The binder covers a largely helical face of a YutG/PgpA domain-containing protein from Bacilli. Exposed leucine and aromatic side chains lie there among glycines and small polar residues, with charged groups and a loop along one side.

The target sequence is: MKYDLYDNCIELLKEREVTIEDMAALVIFSQQKYYPELTLDDASYAIQRVLKKREVQNVIMTGIELDKLAEAQKLSPEFQKIMEKDNPLYGIDEVIVLSILNLYGSIAFTNYGYLDKLKPLILERLNENHEGVCNVFLDDIVGAIAAAACSKIAHNHASDEI

The starting design, a 72-residue minibinder that presents strands and a helix to this face, is: HHFLFIIYLDENGDIVIIISEDDIVYIIIISKDGKDAKLIVIEKGKIKTYEDADERSRAMFEFLVRIFGRRR

The two are predicted to dock like this:
């Protein structure tokens, strides 16, 4: 039986106001220096390929579910407090995305670090606290998807070099 | 093409993270108490520390230290 949650993950991300184009813009931001001719279409394709991975789909589904439960006040009392405060000692949101980075190699790790440090474009919005909004997992997930796509693009250009 | 990620505790209780792919190796050592951390990058036989590493290698180091280096 094929395990494919691609369309479901696209809908979950879109419900959270995250589009493929938003993530592709992060890829352009991160890779523009190295590949000035990289197009938004190229970046979007790489994002789509990353979203086809079962392991990525599982992380998206898990993280968005927890963010939504926190918004709905449906977590247990102590867990609710942890999520509302974005408690830095929790850290599972950061750990879980290592499972995405491990699929794509060292360039995914370095580019995730870069995006996490700078919080550009949509990551700035996802990092902000808003009444009634929880993005504890979503910002890490979006950053990791973009970083994975950066690695995919970098490896493709390496194979083009003779 | 080989990618390797290893994380383990050494005999002193320090956390050692090794990330290796092709011609580059990152070694991150985080002290048991989380107060000190070290980055070593080995690329094509050249050894760099945090001060000599590029911006993105430093950013990776910082995020991994944040995840694994917190004191309880």
């Amino acid at each position: 039986m094929k395990y494919d949650l691609y369309d479901n993950c696209i809908e979950l991300l879109k419900e959270r106001e995250v589009t493929i184009e938003d993530m592709a813009a992060l890829v352009i931001f991160s890779q523009q220096k190295y590949y000035p001719e990289l197009t938004l279409d190229d970046a979007s394709y790489a994002i789509q390929r990353v979203l086809k991975k079962r392991e990525v789909q599982n992380v998206i589904m898990t993280g968005i579910e927890l963010d939504k439960l926190a918004e709905a006040q449906k977590l247990s009392p102590e867990f609710q407090k942890i999520m509302e405060k974005d408690n830095p000692l929790y850290g599972i949101d950061e750990v879980i995305v290592l499972s995405i980075l491990n699929l794509y190699g060292s360039i995914a790790f370095t580019n995730y670090g870069y995006l996490d440090k700078l919080k550009p474009l949509i990551l700035e919005r996802l990092n902000e606290n808003h009444e009634g909004v929880c993005n504890v997992f979503l910002d890490d997930i979006v950053g990791a998807i973009a970083a994975a796509a950066c690695s995919k693009i970098a490896h493709n250009h390496a194979s083009d070099e003779i | 093409h080989h990618f390797l990620f290893i994380i383990y505790l050494d005999e002193n209780g320090d956390i050692v993270i090794i990330i290796s792919e092709d011609d580059i190796v990152y070694i991150i050592i985080i002290s048991k108490d989380g107060k000190d951390a070290k980055l070593i990058v080995i690329e094509k036989g050249k050894i760099k520390t945090y001060e000599d590493a590029d911006e993105r290698s430093r950013a990776m180091f910082e995020f991994l230290v944040r995840i694994f280096g917190r004191r309880r």

Structures and outcomes are computed rather than measured, with each change in binding reflecting how a structure prediction model rates that mutant's interface. Each mutant is made from, and compared with, the best design so far, called the reference. Substituted residues always belong to the binder, and the partners they touch belong to the target.

The first mutant carries F3M, S57K and R71K. Strand residue Phe3 lies against the target's Asn102, Gly105, Ser106 and Phe109, helix residue Ser57 grazes Thr110, and loop residue Arg71 has no steady partner. Computed binding falls sharply. The model cannot place the binder with confidence, perhaps because methionine lacks the flat ring that covers this patch, although any of the substitutions could contribute.

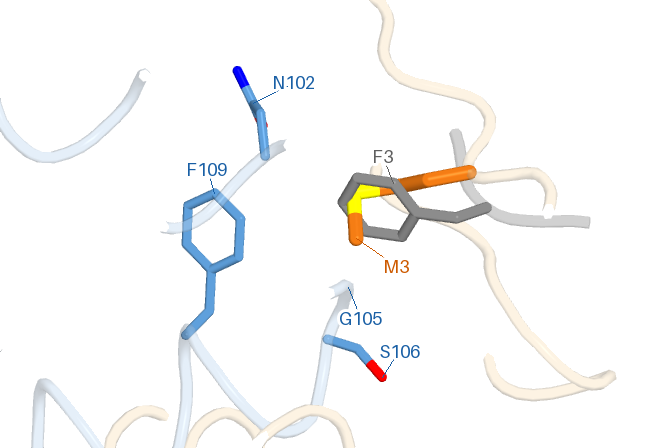
F3M is overlaid on the reference pose, with the old side chain gray, the new one orange, and target Asn102, Gly105, Ser106 and Phe109 blue. Each close-up shows one of several predicted models, with close polar atoms joined by dashes; the text follows the consensus of the predictions, so the two can differ.

Next come E21S, E55M and R66Y. From a strand, Glu21 hydrogen-bonds to target Ser106 and His155; from the helix, Glu55 rests on Tyr114 and Arg66 forms salt bridges with Glu94 and Asp116. By the model, this mutant is far less likely to bind. No reliable arrangement emerges, plausibly because separate polar anchors are removed together.

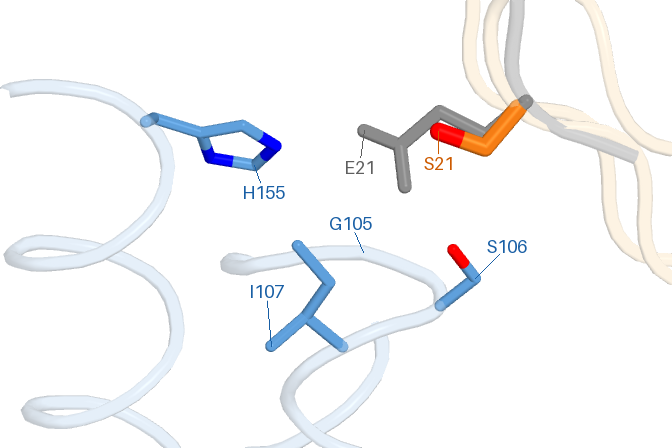
E21S is superimposed on the reference pose beside target Ser106 and His155.

F5K, R56K, S57Q and I67V alter the first strand and the helix. Phe5 touches target Phe109, Ser57 skims Thr110, and Ile67 meets Glu94 and Leu98. Arg56 hydrogen-bonds to the target's Ser30 and Asn111 and lies against its Tyr34, Thr110 and Tyr114. Computed binding goes up, and all four substitutions pass into the new reference. Lys5 keeps the Phe109 contact and adds a hydrogen bond to Asn102, while Lys56 preserves the hydrogen bonds of the arginine. Val67 lets go of Leu98, binder Phe63 gains contact with Glu94, and binder Ile19 loses its packing. Lysine may suit position 5 because its hydrocarbon stem can lie on a ring while its amine reaches a polar partner, but its share of the gain is not isolated.

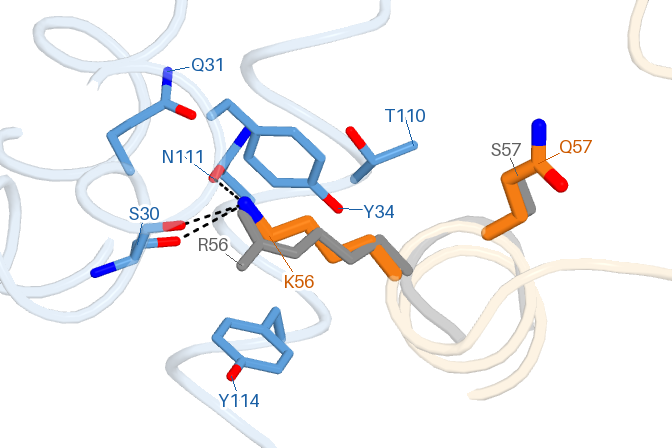
R56K and S57Q appear with target Ser30, Tyr34, Thr110, Asn111 and Tyr114.

The following mutant combines L4S, I24L and F68Y. On the strands, Leu4 has no lasting target contact and Ile24 only brushes Ser106; on the helix, Phe68 leans on Leu98. The model finds this design more likely to bind, and it becomes the reference with all three substitutions. Each new residue has much the same contacts as its predecessor, so the contacts do not explain the gain.

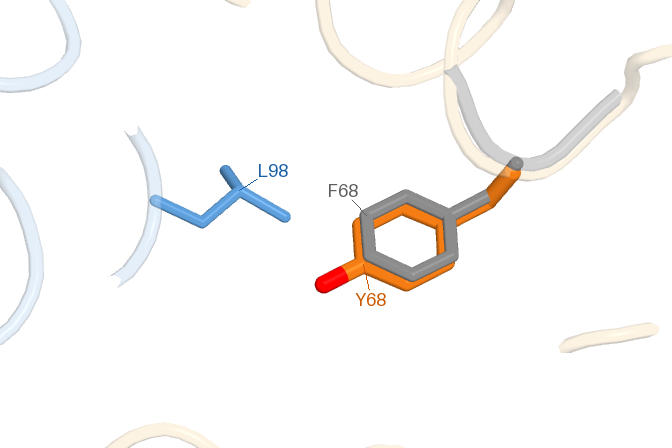
F68Y is shown beside target Leu98.

I6E, V25T and L39M change strand residues without steady target partners, while K56F replaces the lysine bonded to target Ser30 and Asn111. Computed binding drops steeply. The binder has no dependable placement. Phenylalanine cannot supply the lysine's hydrogen bonds, and polar substitutions in the strands might also unsettle the fold.

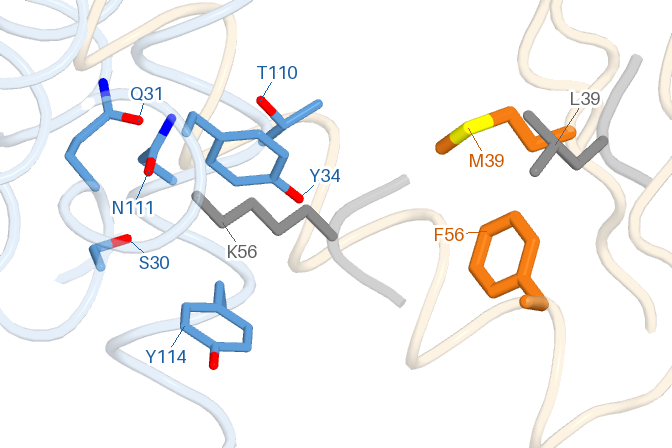
K56F and L39M are overlaid on the reference pose, with target Ser30, Tyr34, Asn111 and Tyr114 drawn.

In the mutant with K5Y, Y26S and A59S, the residues replaced are Lys5, which engages target Asn102 and Phe109, Tyr26, which grazes Ser106 and Thr110, and Ala59, which sits against Gly113 and Lys117. Binding becomes much less likely, by the model. Tyr5 touches both former partners but loses the hydrogen bond, Ser26 makes no steady contact, and Ser59 keeps the alanine's neighbors. The missing bond may matter, as may the cost of putting a hydroxyl where a methyl group fits closely.

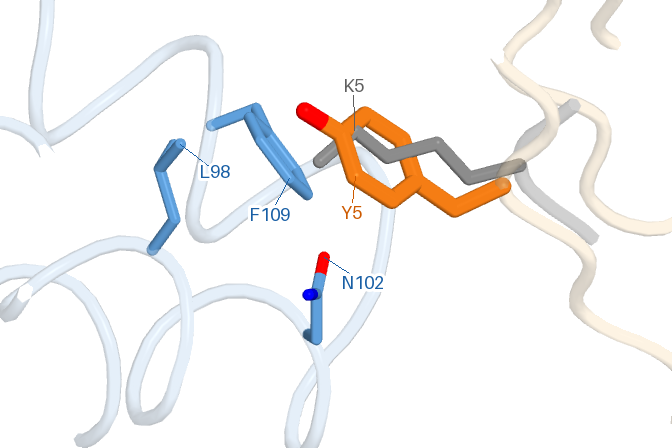
K5Y is drawn with target Leu98, Asn102 and Phe109.

E55K, A59V and E62K run along the helix, where Glu55 meets target Tyr114, Ala59 meets Gly113 and Lys117, and Glu62 forms a salt bridge with that same lysine. The result is a large fall in computed binding. The model settles on no clear complex. A branched valine may crowd the target helix, and the added positive charges probably repel Lys117.

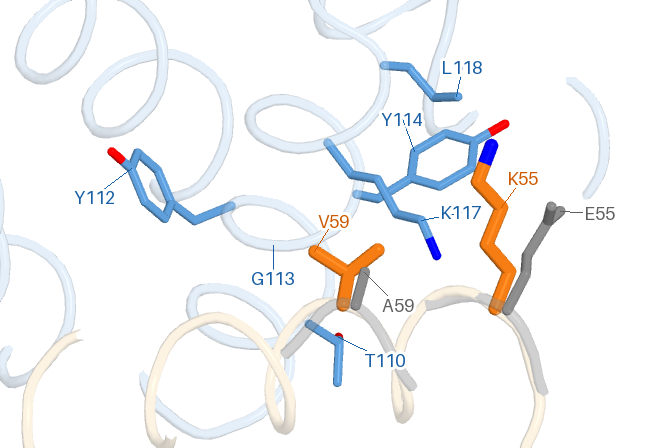
E55K and A59V are laid onto the reference pose near target Gly113, Tyr114 and Lys117.

Another helix mutant joins A59N, E62W and V67H. Ala59 and Glu62 both engage target Lys117, and Val67 touches Glu94. The model rates it far less likely to bind. His67 gains a hydrogen bond to Glu94 and reaches Val95 and Leu98, and Asn59 adds contact with Tyr114. However, Trp62 finds no steady partner, and binder Lys5 and Arg70 lose their hydrogen bonds to Asn102 and the Pro88 backbone, respectively. The added contacts apparently cannot repay the lost salt bridge and hydrogen bonds.

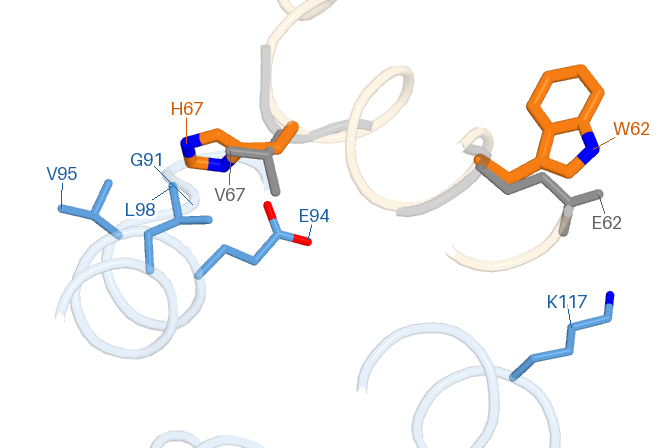
V67H and E62W appear with target Glu94, Val95, Leu98 and Lys117.

F3W, Y26L and V67K replace the ring over target Asn102, Gly105 and Phe109, the tyrosine near Ser106 and Thr110, and the valine against Glu94. Computed binding goes down a long way. Trp3 and Leu26 keep the old contacts, and Lys67 touches Glu94 and Val95 without forming a salt bridge. Binder Arg70 loses its bonds to Glu94 and Pro88, which suggests that the new lysine disturbs an existing charge pair.

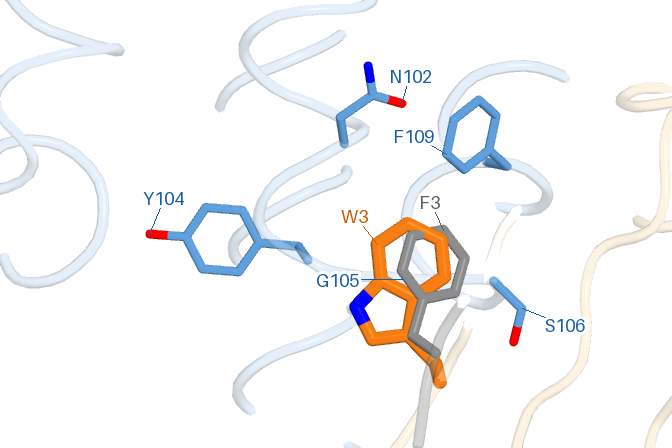
F3W is shown against target Asn102, Gly105 and Phe109.

Among D14N, V25T, K56F and R58Q, only K56F alters a residue with steady target contacts, the lysine that bonds to the target's Ser30 and Asn111. This mutant is much less likely to bind, according to the model. Its position on the target is uncertain. Loss of the lysine's amine is again a reasonable explanation, although V25T accompanies K56F both times.

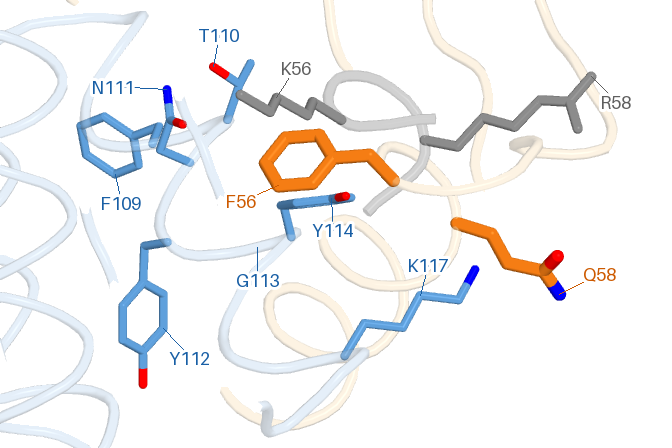
K56F and R58Q are superimposed on the reference pose with target Thr110, Asn111, Tyr114 and Lys117.

H1Y, F3L and K56I change His1, which rests on target His155, together with Phe3 over Gly105 and Lys56 at Asn111. Computed binding declines steeply. No trustworthy complex is predicted. Isoleucine, like phenylalanine, offers no side-chain hydrogen bond at position 56, and losing the ring at position 3 may add to the cost.

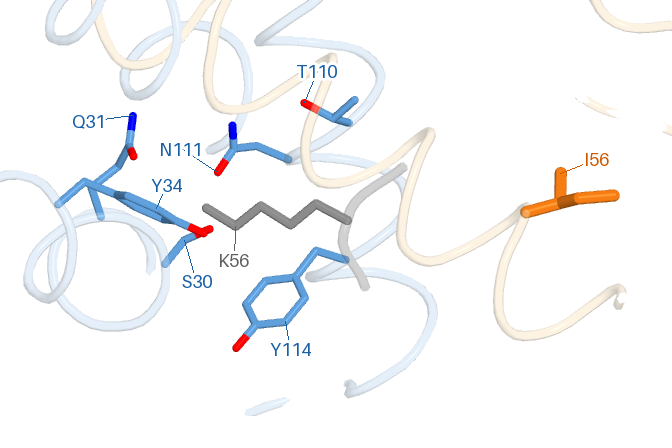
K56I is overlaid on the reference pose among target Ser30, Thr110, Asn111 and Tyr114.

The next mutant bears H1G, E55N, E62K and L64F, at residues that contact target His155, Tyr114, Lys117 and Phe109, respectively. By the model, it is less likely to bind. Phe64 still meets Phe109, but the other three new residues lose their partners, which probably accounts for the decline. The milder result suggests that E62K alone does not explain the steep fall seen with E55K and A59V.

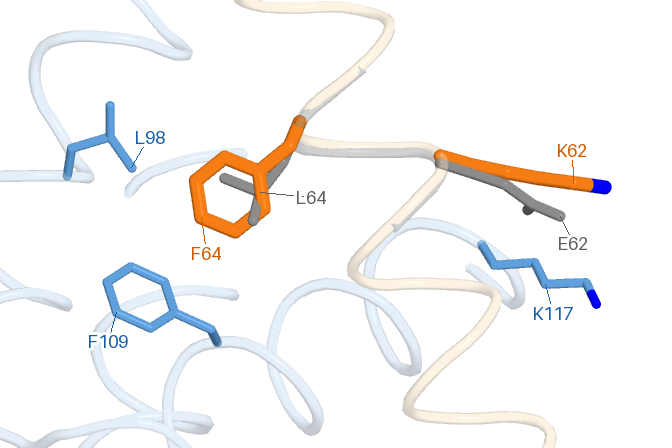
L64F and E62K are drawn with target Leu98, Phe109 and Lys117.

Y26H, F63H and R71N involve the lightly engaged Tyr26, the unpartnered Arg71, and Phe63, which nestles among target Glu94, Leu98, Leu101 and Tyr112. Computed binding goes down. His26 has no steady contact, while His63 retains Glu94 and Tyr112 but loses both leucines. A smaller, more polar ring seems a poorer match for this hydrophobic patch.

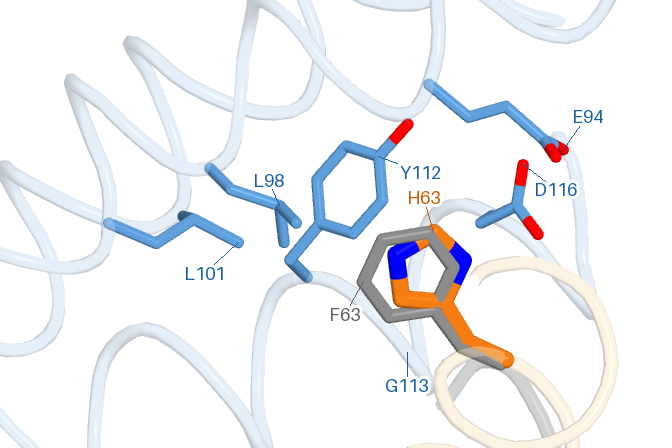
F63H appears among target Glu94, Leu98, Leu101 and Tyr112.

With F3K, M60R and R71V, the substitutions reach two neighbors of target Phe109, namely Phe3 and Met60, the latter also touching Thr110; Arg71 has no steady contact. The modelled likelihood of binding falls greatly. The binder cannot be placed reliably, possibly because charged groups now occupy a region where nonpolar side chains shield the target's ring.

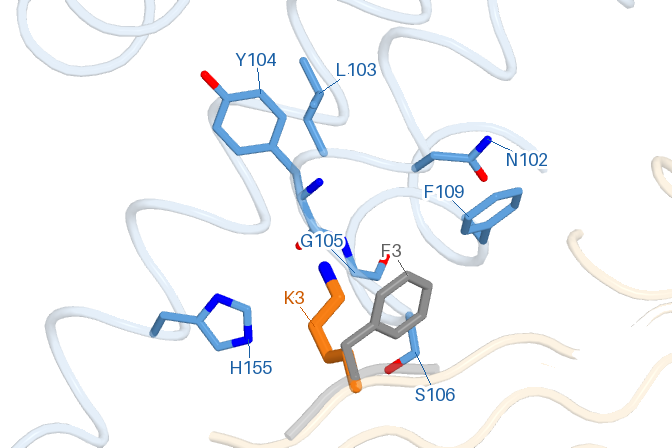
F3K is laid onto the reference pose beside target Asn102, Gly105 and Phe109.

F3S, A59L and R66I replace the ring over target Gly105, the alanine facing Gly113, and the arginine paired with Glu94 and Asp116. The model judges this mutant far less likely to bind. It yields no convincing arrangement. Lost aromatic packing, crowding at position 59 and missing salt bridges are all plausible causes.

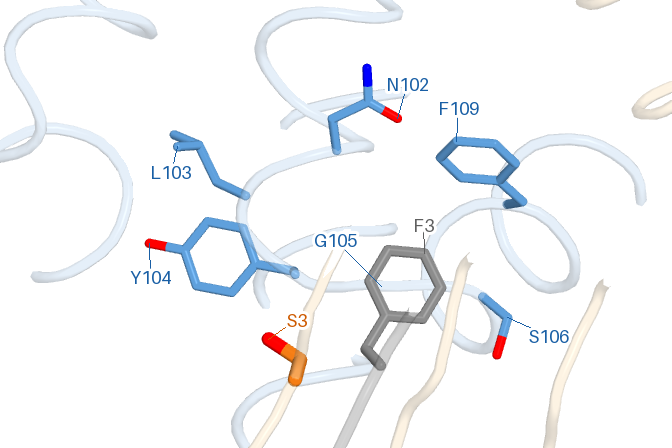
F3S is shown with target Asn102, Gly105, Ser106 and Phe109.

E21I, E55D and R66L revisit the glutamate bonded to target Ser106 and His155, the glutamate on Tyr114, and the arginine bridging Glu94 and Asp116. A large loss of computed binding follows. The binder's placement is unresolved, probably because hydrocarbon side chains at positions 21 and 66 cannot satisfy those polar partners.

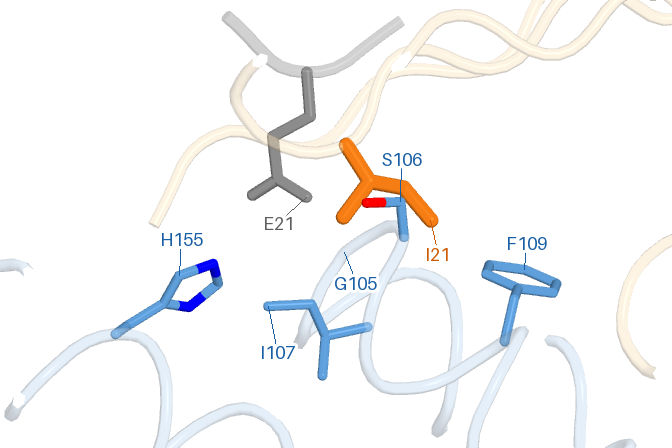
E21I is superimposed on the reference pose near target Ser106, Ile107 and His155.

I19A, E21D and R66Y shorten Ile19, which brushes target Ser106, and Glu21, which bonds to it, while replacing the arginine at Glu94 and Asp116. Binding is much less likely, by the model. Again no well-defined complex appears. Aspartate keeps the charge but may lack the reach, and tyrosine cannot restore the salt bridges.

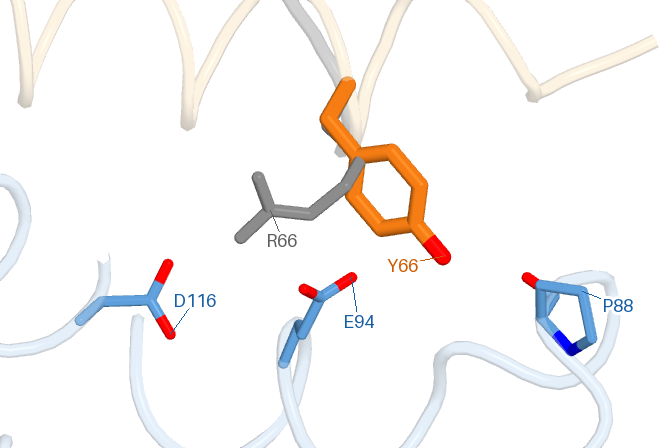
R66Y is overlaid on the reference pose with target Pro88, Glu94 and Asp116.

F3W, E21R and E62Q alter the binder's contacts with the Phe109 patch, with Ser106 and His155, and with Lys117, respectively. Computed binding decreases. Trp3 holds Asn102 and Gly105 but leaves Phe109, and Arg21 and Gln62 only skim the target, so lost polar bonds are a likely cause. A defined complex survives here without Glu21, hinting that replacing Arg66 contributes to the larger losses when both change.

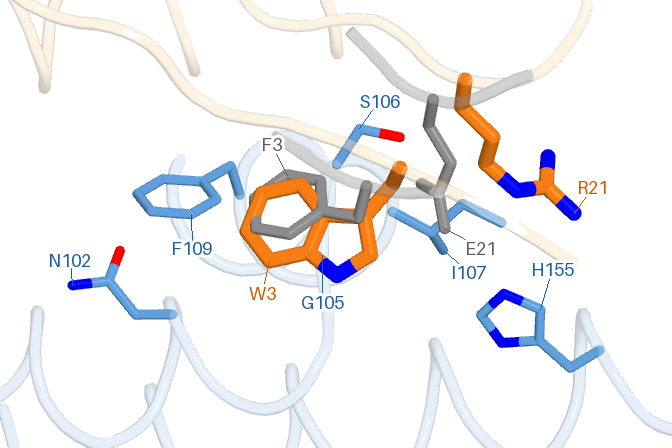
F3W and E21R appear with target Asn102, Gly105, Ser106, Phe109 and His155.

The best design overall is the fourth mutant, which carries L4S, F5K, I24L, R56K, S57Q, I67V and F68Y. The model places it confidently and finds it more likely to bind than the starting design.

Its sequence is: HHFSKIIYLDENGDIVIIISEDDLVYIIIISKDGKDAKLIVIEKGKIKTYEDADEKQRAMFEFLVRVYGRRR

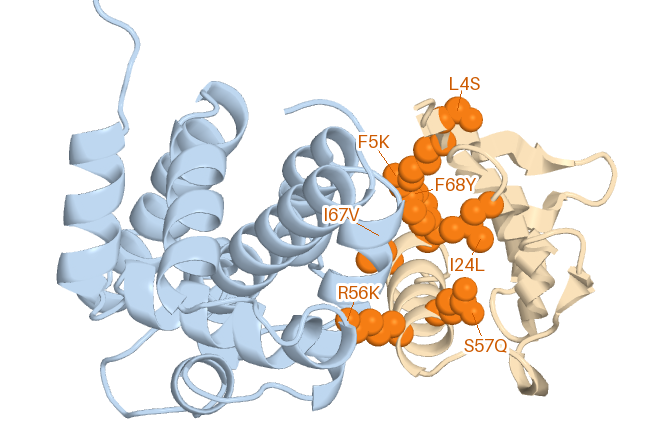
The whole final complex shows the target in pale blue and the binder in pale orange, with side chains that differ from the start as orange spheres.

Because every mutant combines substitutions, the preferences of single positions remain inferences. The predictions favor a nonpolar center: binder Phe3 over target Gly105 and Phe109, Met60 and Leu64 against Phe109, Phe63 against Leu98 and Leu101, an aromatic residue at position 68 on Leu98, and a small alanine at position 59 opposite Gly113. Around it they favor matched polar groups. Binder Lys5 reaches Asn102, Glu21 reaches Ser106 and His155, and lysine or arginine at position 56 bonds to the target's Ser30 and Asn111. Binder Glu62 pairs with Lys117, Arg66 with Glu94 and Asp116, and Arg70 with Glu94.

The predictions disfavor designs that put hydrophobic residues at positions 56 or 66, enlarge Ala59, replace the phenylalanines at positions 3 or 63, or give up the glutamates at positions 21 or 62. They favor keeping the existing hydrogen bonds and salt bridges over adding contact at their expense.